Fitting an antibody to a TusA family sulfurtransferase

How do you grip a surface where greasy and charged side chains sit side by side? That is the problem posed by this site on a sulfurtransferase TusA family protein from Thiomicrorhabdus indica. A binder has to cover exposed hydrocarbon while giving the neighboring polar groups a fair replacement for the water they lose. The structures and binding effects described here all come from computation, not measurement.

The target sequence: MELEQLENQCQEHLNALGLKCPMPVIKLQQTARKLEKNAIISIDFDDPAGAKDIANWAKVNKHQIESLIDLEKGQRIYMSVLANKVTK

The starting antibody Fv: VH: EVQLVESGGGLIQPGGSLRLSCSASEFTIGDYYMTWVRQAPGKGLEWVSIIHLSGTAYYADSVKGRFSISRDDSRNTLYLQMNSLRAEDTAVYYCARQIFGLSDYGLTSYFDIWGQGTMVTVSS VL: QSALTQPPSASGSPGQSVTISCTGTRSDVGRYNIGSWYQQHPGKAPKLIISEVNKRASGVPARFSGSKSGNRASLTVSGLQTEDEADYYCSSYDVSTRSEVFGTGTKVTVL

Numbering runs sequentially along each chain, with no antibody scheme. On the target, a loop carrying Lys20, Cys21 and Pro22 leads into a helix with Met23, Ile26, Gln29, Gln30 and Arg33. Another helix contributes Lys52, Asp53, Asn56, Trp57, Val60 and Asn61. Antibody residues are labeled heavy-chain or light-chain, and each round is compared with the running best.

We begin with light-chain Y93P, in CDR-L3, where the tyrosine rests against the target's Pro22. Does this edit improve predicted affinity? Yes, it improves, and the edit is kept. The proline makes no lasting contact with the target, but heavy-chain Leu107 now reaches Pro22. The gain may come from that repacking or from a stiffer loop, though the contacts don't settle it.

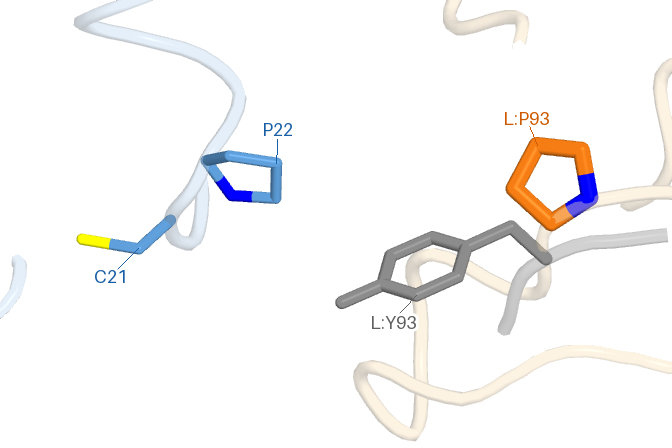
Light-chain Y93P near the target's Cys21 and Pro22, with the old side chain in gray, the new one in orange and target residues in blue. In every panel, a dashed line is a polar contact in that particular model; the text follows the consensus of the predictions, so the two can differ.

Heavy-chain Ser54, in CDR-H2, sits against the target's Lys52 and Asp53. Is the antibody predicted to bind better with S54N? No, far worse, and the serine stays. The variant has no reliable docked position, so there are no new contacts to read. A plausible explanation is that the loop lies too close to the helix here for anything much larger than serine.

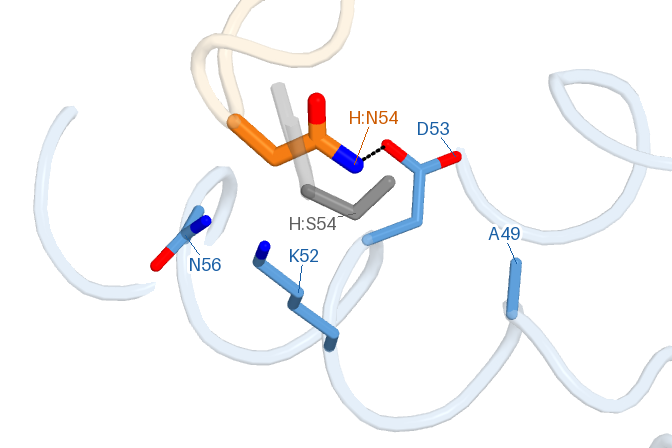
Heavy-chain S54N with the target's Ala49, Lys52, Asp53 and Asn56.

Now a quick check on heavy-chain L107Y, in CDR-H3, where leucine covers the target's Pro22, Met23 and Ile26. Predicted gain, loss or wash? Loss, so the edit is dropped. Tyrosine touches the same residues, which leaves the reason open. Perhaps a branched aliphatic side chain fits this greasy patch better than a flat ring with a polar tip.

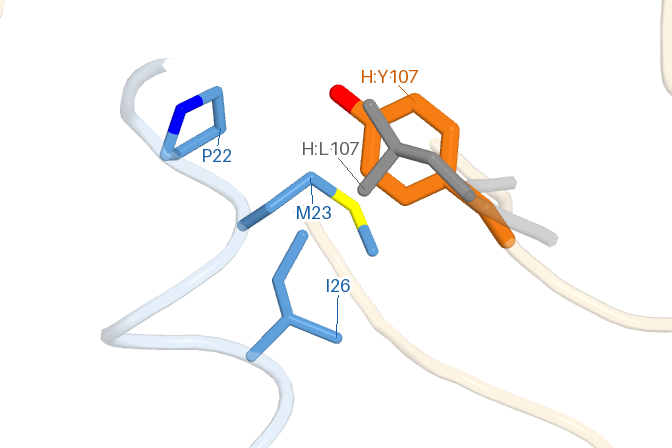
Heavy-chain L107Y with the target's Pro22, Met23 and Ile26.

The next round combines heavy-chain Y58S, G101M and L107N. Tyr58 only grazes the target's Ala49, Gly101 brushes its Ile26, and Leu107 covers the greasy patch just described. Does computed affinity improve? No, it drops steeply, and all three edits are discarded. The complex can't be modeled with confidence. Putting a polar amide on hydrocarbon at position 107 is a reasonable suspect, but the other edits could share the blame.

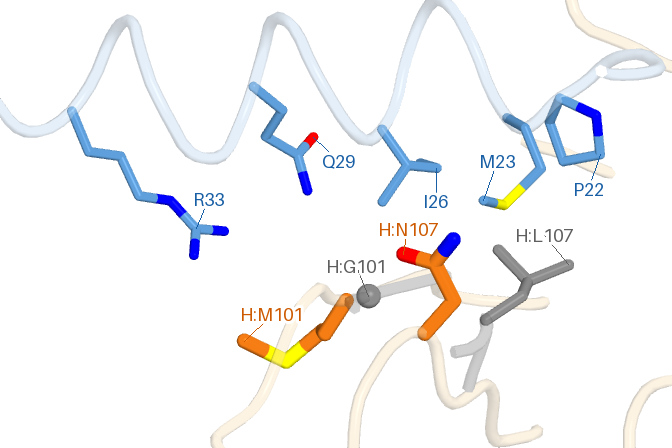
Heavy-chain L107N and G101M, overlaid on the earlier design's pose, with the target's Pro22, Met23, Ile26, Gln29 and Arg33.

Heavy-chain Leu53 leans on the target's Trp57. Light-chain Arg98 forms a salt bridge with the target's Asp47, but also presses against the like-charged Lys20. Is binding predicted to be better with heavy-chain L53F and light-chain R98Q? Yes, far better, and both join the running best.

Heavy-chain Phe53 keeps the Trp57 contact and makes backbone hydrogen bonds to the target's Asp53 and Asn56. Light-chain Gln98 gives up the salt bridge, stays against Lys20 and hydrogen bonds to the backbone of Cys21. An aromatic partner for tryptophan and relief from charge repulsion both make chemical sense, but we can't divide the credit.

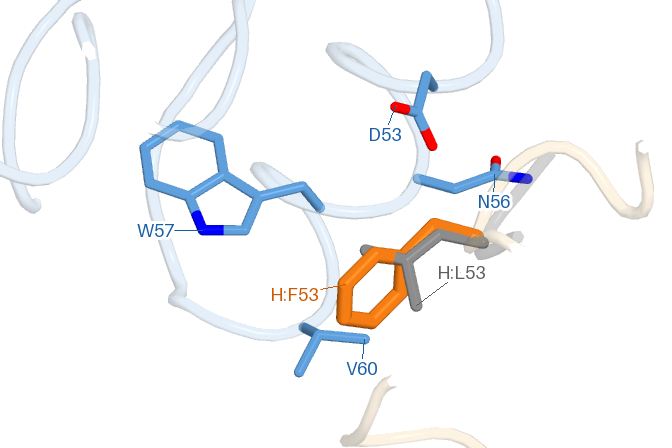
Heavy-chain L53F with the target's Asp53, Asn56, Trp57 and Val60.

Consider heavy-chain I29Y and H52F together with light-chain P93Y. Heavy-chain His52 lies against the target's Cys21 and Pro22, while the other two positions have no steady contact. Gain, loss or wash in the model? A large loss, and nothing is kept. Heavy-chain Phe52 touches the same residues as histidine, heavy-chain Tyr29 finds no partner, and light-chain Tyr93 just skims Pro22. Light-chain Gln98 also slips off Lys20. Histidine's smaller, polar ring may matter, although this round doesn't isolate it.

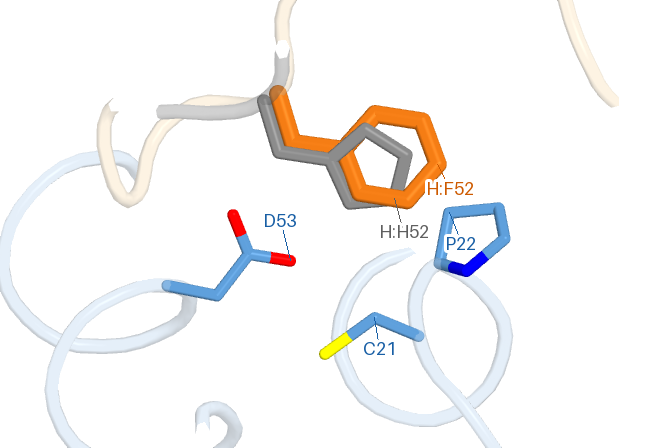
Heavy-chain H52F with the target's Cys21, Pro22 and Asp53.

Do heavy-chain I29Y, T56S and G101T improve the predicted affinity? Going in, Ile29 has no regular partner, Thr56 grazes the target's Ala49 and Gly101 grazes its Ile26. The answer is no: affinity holds about steady, and the running best stands.

The new side chains touch the target lightly or not at all, yet their neighbors shift. Heavy-chain Asp31 leaves Val60 for Gln29 and a salt bridge with Arg33, and heavy-chain Gly30 makes a backbone hydrogen bond to Asn61. Meanwhile, heavy-chain Leu102 loses Met23 and Leu107 loses Pro22. The polar gains and nonpolar losses may roughly cancel.

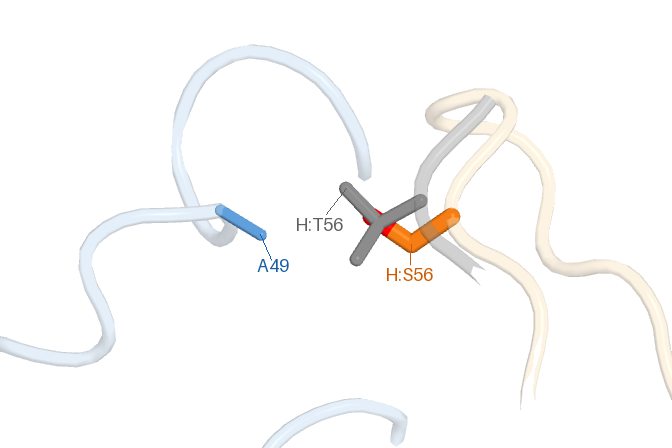
Heavy-chain T56S with the target's Ala49.

Next come heavy-chain I29Y and M34D with light-chain P93Y, all at positions with no steady hold on the target. Is the antibody expected to bind better? Yes, better, and all three are carried forward, undoing the first round's proline.

Heavy-chain Tyr29 now lies against the target's Val60 and Lys62, and light-chain Tyr93 takes over Pro22 from heavy-chain Leu107. Heavy-chain Asp31 trades Val60 for Gln29, a salt bridge with Arg33 and a hydrogen bond to Trp57. Heavy-chain Asp34 makes no steady contact, so any effect it has is probably indirect, perhaps on the shape of CDR-H1. Both tyrosine edits also appeared in the large loss with H52F, which raises suspicion of that phenylalanine.

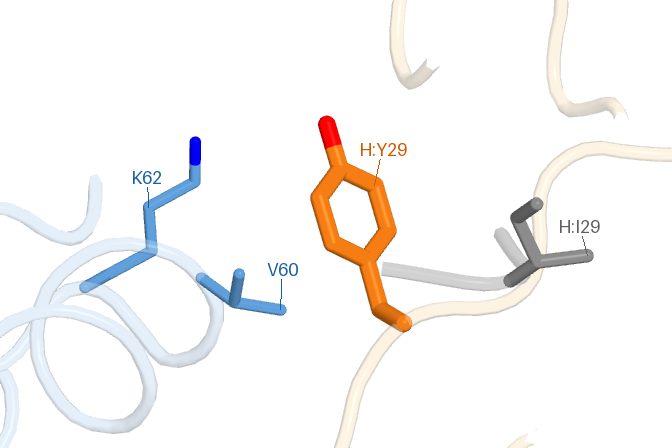
Heavy-chain I29Y with the target's Val60 and Lys62, the old binder overlaid on the new pose.

What about heavy-chain H52L and S54W: predicted gain, loss or wash? The histidine contacts the target's Cys21 and Pro22, and the serine nestles against its Lys52 and Asp53, with a backbone hydrogen bond to the latter. It is a heavy loss, and both edits are dropped. No trustworthy pose emerges. Tryptophan would be hard to house where even asparagine fares badly, though losing the histidine may hurt too.

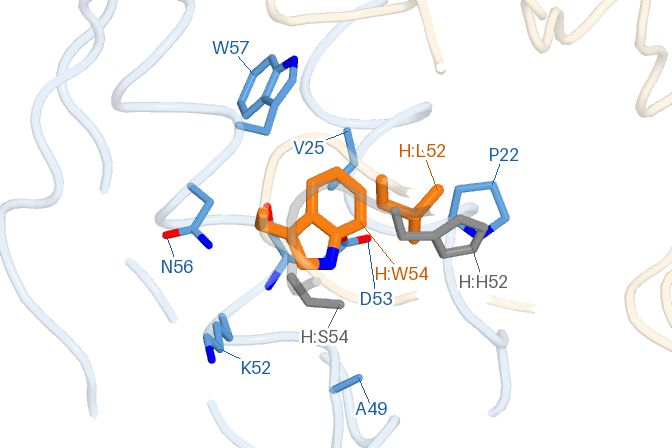
Heavy-chain S54W and H52L, overlaid on the earlier design's pose, with the target's Pro22, Val25, Ala49, Lys52, Asp53, Asn56 and Trp57.

Heavy-chain Y29F, D31N and F53I all alter residues at the interface. Tyr29 touches the target's Val60 and Lys62; Asp31 engages its Gln29, Arg33, Trp57 and Asn61; and Phe53 lies along its Asn56 and Trp57. Does modeled affinity improve? No, it falls sharply, so the running best is unchanged. The variant's placement is too uncertain to interpret. It gives up a hydroxyl, a charge and an aromatic ring at once, and any of those could matter.

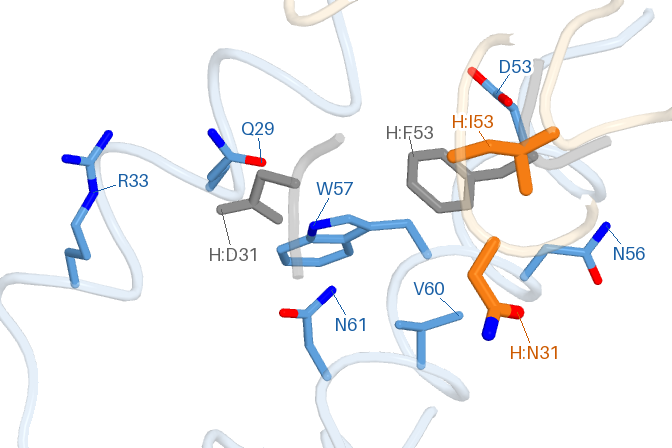
Heavy-chain F53I and D31N with the target's Gln29, Arg33, Asp53, Asn56, Trp57, Val60 and Asn61.

Is predicted binding better with heavy-chain H52F and F53Y, replacing the histidine on the target's Cys21 and Pro22 and the phenylalanine on its Asn56 and Trp57? No, much worse, and neither is kept. Heavy-chain Tyr53 retains the old contacts and adds packing against the target's Asp53, but Phe52 loses Cys21. Light-chain Tyr93 lets go of Pro22, while light-chain Ser96 and Gln98 lose Lys20. As in the earlier H52F variant, the light chain's hold loosens, suggesting that this edit disturbs the fit around the target loop.

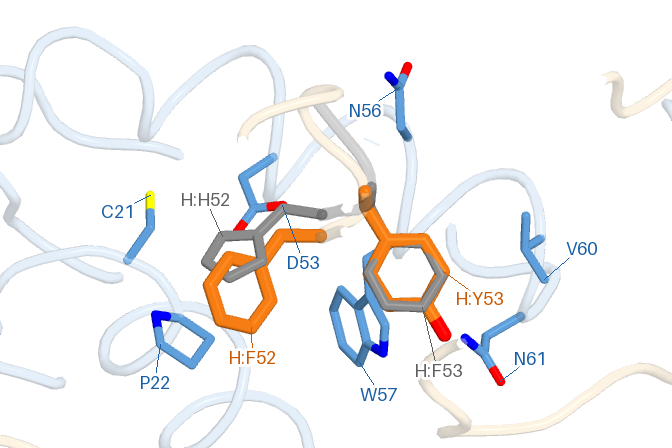
Heavy-chain F53Y and H52F with the target's Cys21, Pro22, Asp53, Asn56, Trp57, Val60 and Asn61.

Heavy-chain G101T and T108L change CDR-H3 residues that currently make no consistent contact with the target. Computed gain, loss or wash? Gain, and both enter the running best. Thr101 only brushes the target's Ile26, and Leu108 has no steady partner there, so contacts don't explain the result. The pair might help the loop hold its shape. G101T was also part of an earlier wash, so it can't be credited alone.

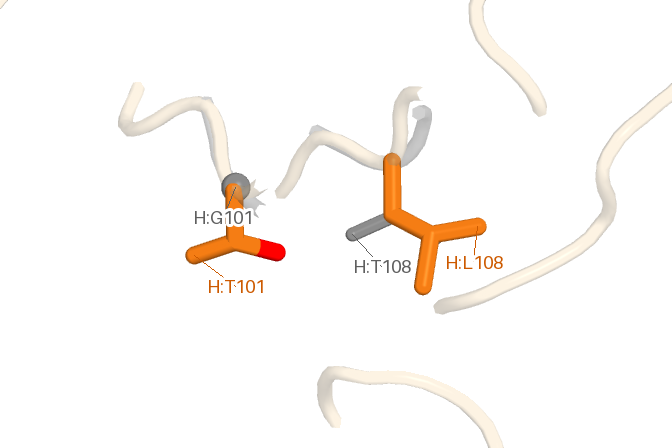
Heavy-chain G101T and T108L, with no target residue near enough to be drawn.

Heavy-chain Asp31 touches the target's Gln29, forms a salt bridge with Arg33 and hydrogen bonds to Trp57 and Asn61. Does D31I improve predicted affinity? No, it drops, and the aspartate stays. Isoleucine rests against the target's Ile26 and Gln29, while heavy-chain Phe27 gains Val60 and heavy-chain Phe53 packs against the target's Asp53. That extra packing apparently can't repay the lost polar network, which a hydrocarbon side chain has no way to join.

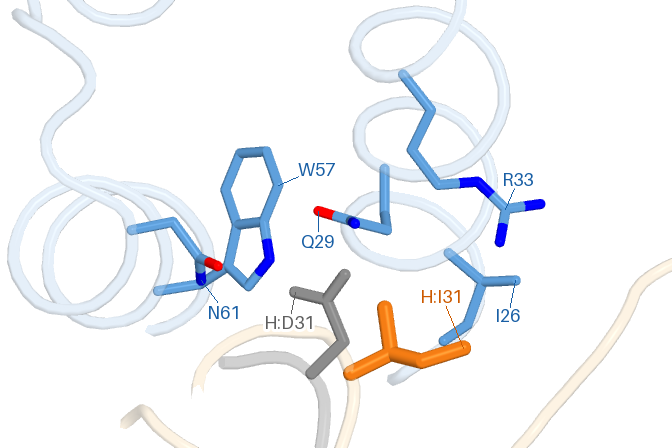
Heavy-chain D31I with the target's Ile26, Gln29, Arg33, Trp57 and Asn61.

Does the antibody bind better in the model with heavy-chain F53Y and L102E? The phenylalanine sits on the target's Asn56 and Trp57, and the leucine touches its Met23 and makes a backbone hydrogen bond to Gln30. No, it binds worse, and both edits are set aside. Yet the old contacts survive: Tyr53 adds the target's Val25 and Asp53, and Glu102 adds a salt bridge with Lys27. The cost of stripping water from a new hydroxyl or carboxylate may outweigh those additions.

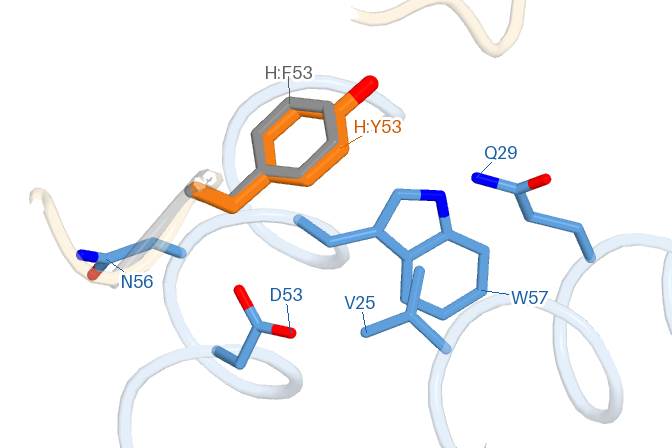
Heavy-chain F53Y with the target's Val25, Gln29, Asp53, Asn56 and Trp57.

Take heavy-chain S54D and F100L. The serine abuts the target's Lys52 and Asp53, and the phenylalanine covers its Pro22 and Ile26. Predicted gain, loss or wash? A large loss, with neither edit kept and no dependable pose to inspect. Aspartate would put extra bulk and a negative charge beside the target's Asp53, while leucine would offer the greasy patch less surface. Either could be responsible.

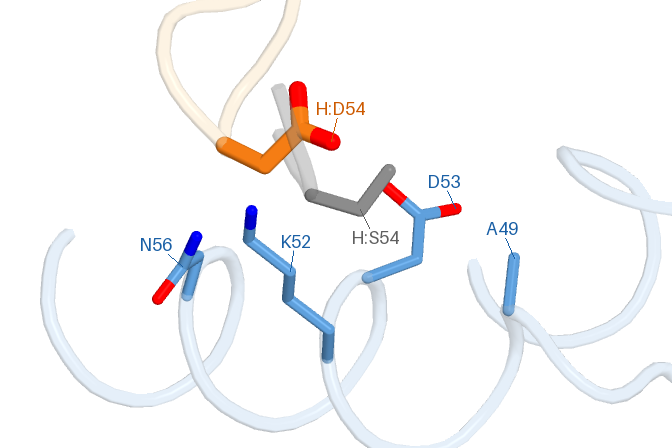
Heavy-chain S54D with the target's Ala49, Lys52, Asp53 and Asn56.

The best design overall carries heavy-chain I29Y, M34D, L53F, G101T and T108L, plus light-chain R98Q. It is predicted to bind far better than the starting antibody, with a confidently modeled interface.

Its sequence: VH: EVQLVESGGGLIQPGGSLRLSCSASEFTYGDYYDTWVRQAPGKGLEWVSIIHFSGTAYYADSVKGRFSISRDDSRNTLYLQMNSLRAEDTAVYYCARQIFTLSDYGLLSYFDIWGQGTMVTVSS VL: QSALTQPPSASGSPGQSVTISCTGTRSDVGRYNIGSWYQQHPGKAPKLIISEVNKRASGVPARFSGSKSGNRASLTVSGLQTEDEADYYCSSYDVSTQSEVFGTGTKVTVL

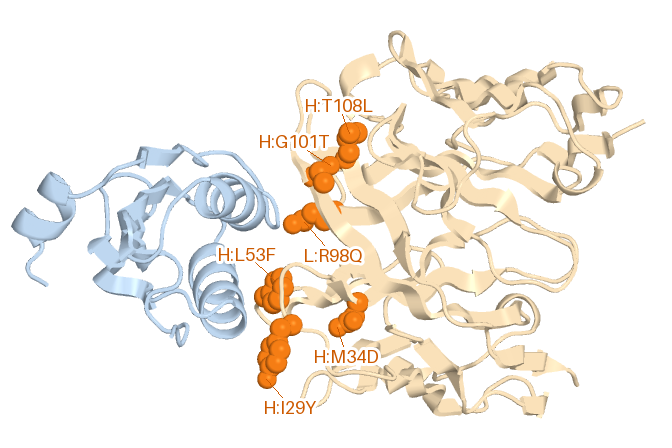
The whole final complex, with the target in pale blue, the antibody in pale orange and side chains that differ from the start as orange spheres.

So what does this target want? The predictions favor a largely hydrophobic cover for its Pro22, Met23 and Ile26, supplied by heavy-chain Tyr33, Phe100, Leu102 and Leu107 with light-chain Tyr93. Along the other helix, they favor a small serine at heavy-chain 54, phenylalanine at heavy-chain 53 against Trp57, and tyrosine at heavy-chain 29 by Val60. Polar partners belong in particular places: aspartate at heavy-chain 31 for Arg33, Trp57 and Asn61, histidine at heavy-chain 52 beside Cys21, and neutral glutamine at light-chain 98 next to Lys20.

Single edits argue most directly against enlarging heavy-chain Ser54, making heavy-chain Asp31 hydrophobic or putting tyrosine at heavy-chain 107. Combined edits also caution against replacing heavy-chain His52, adding a hydroxyl to heavy-chain Phe53 or placing charge at heavy-chain 102. On this surface, the predictions favor matching each side chain to its local chemistry over simply adding contacts.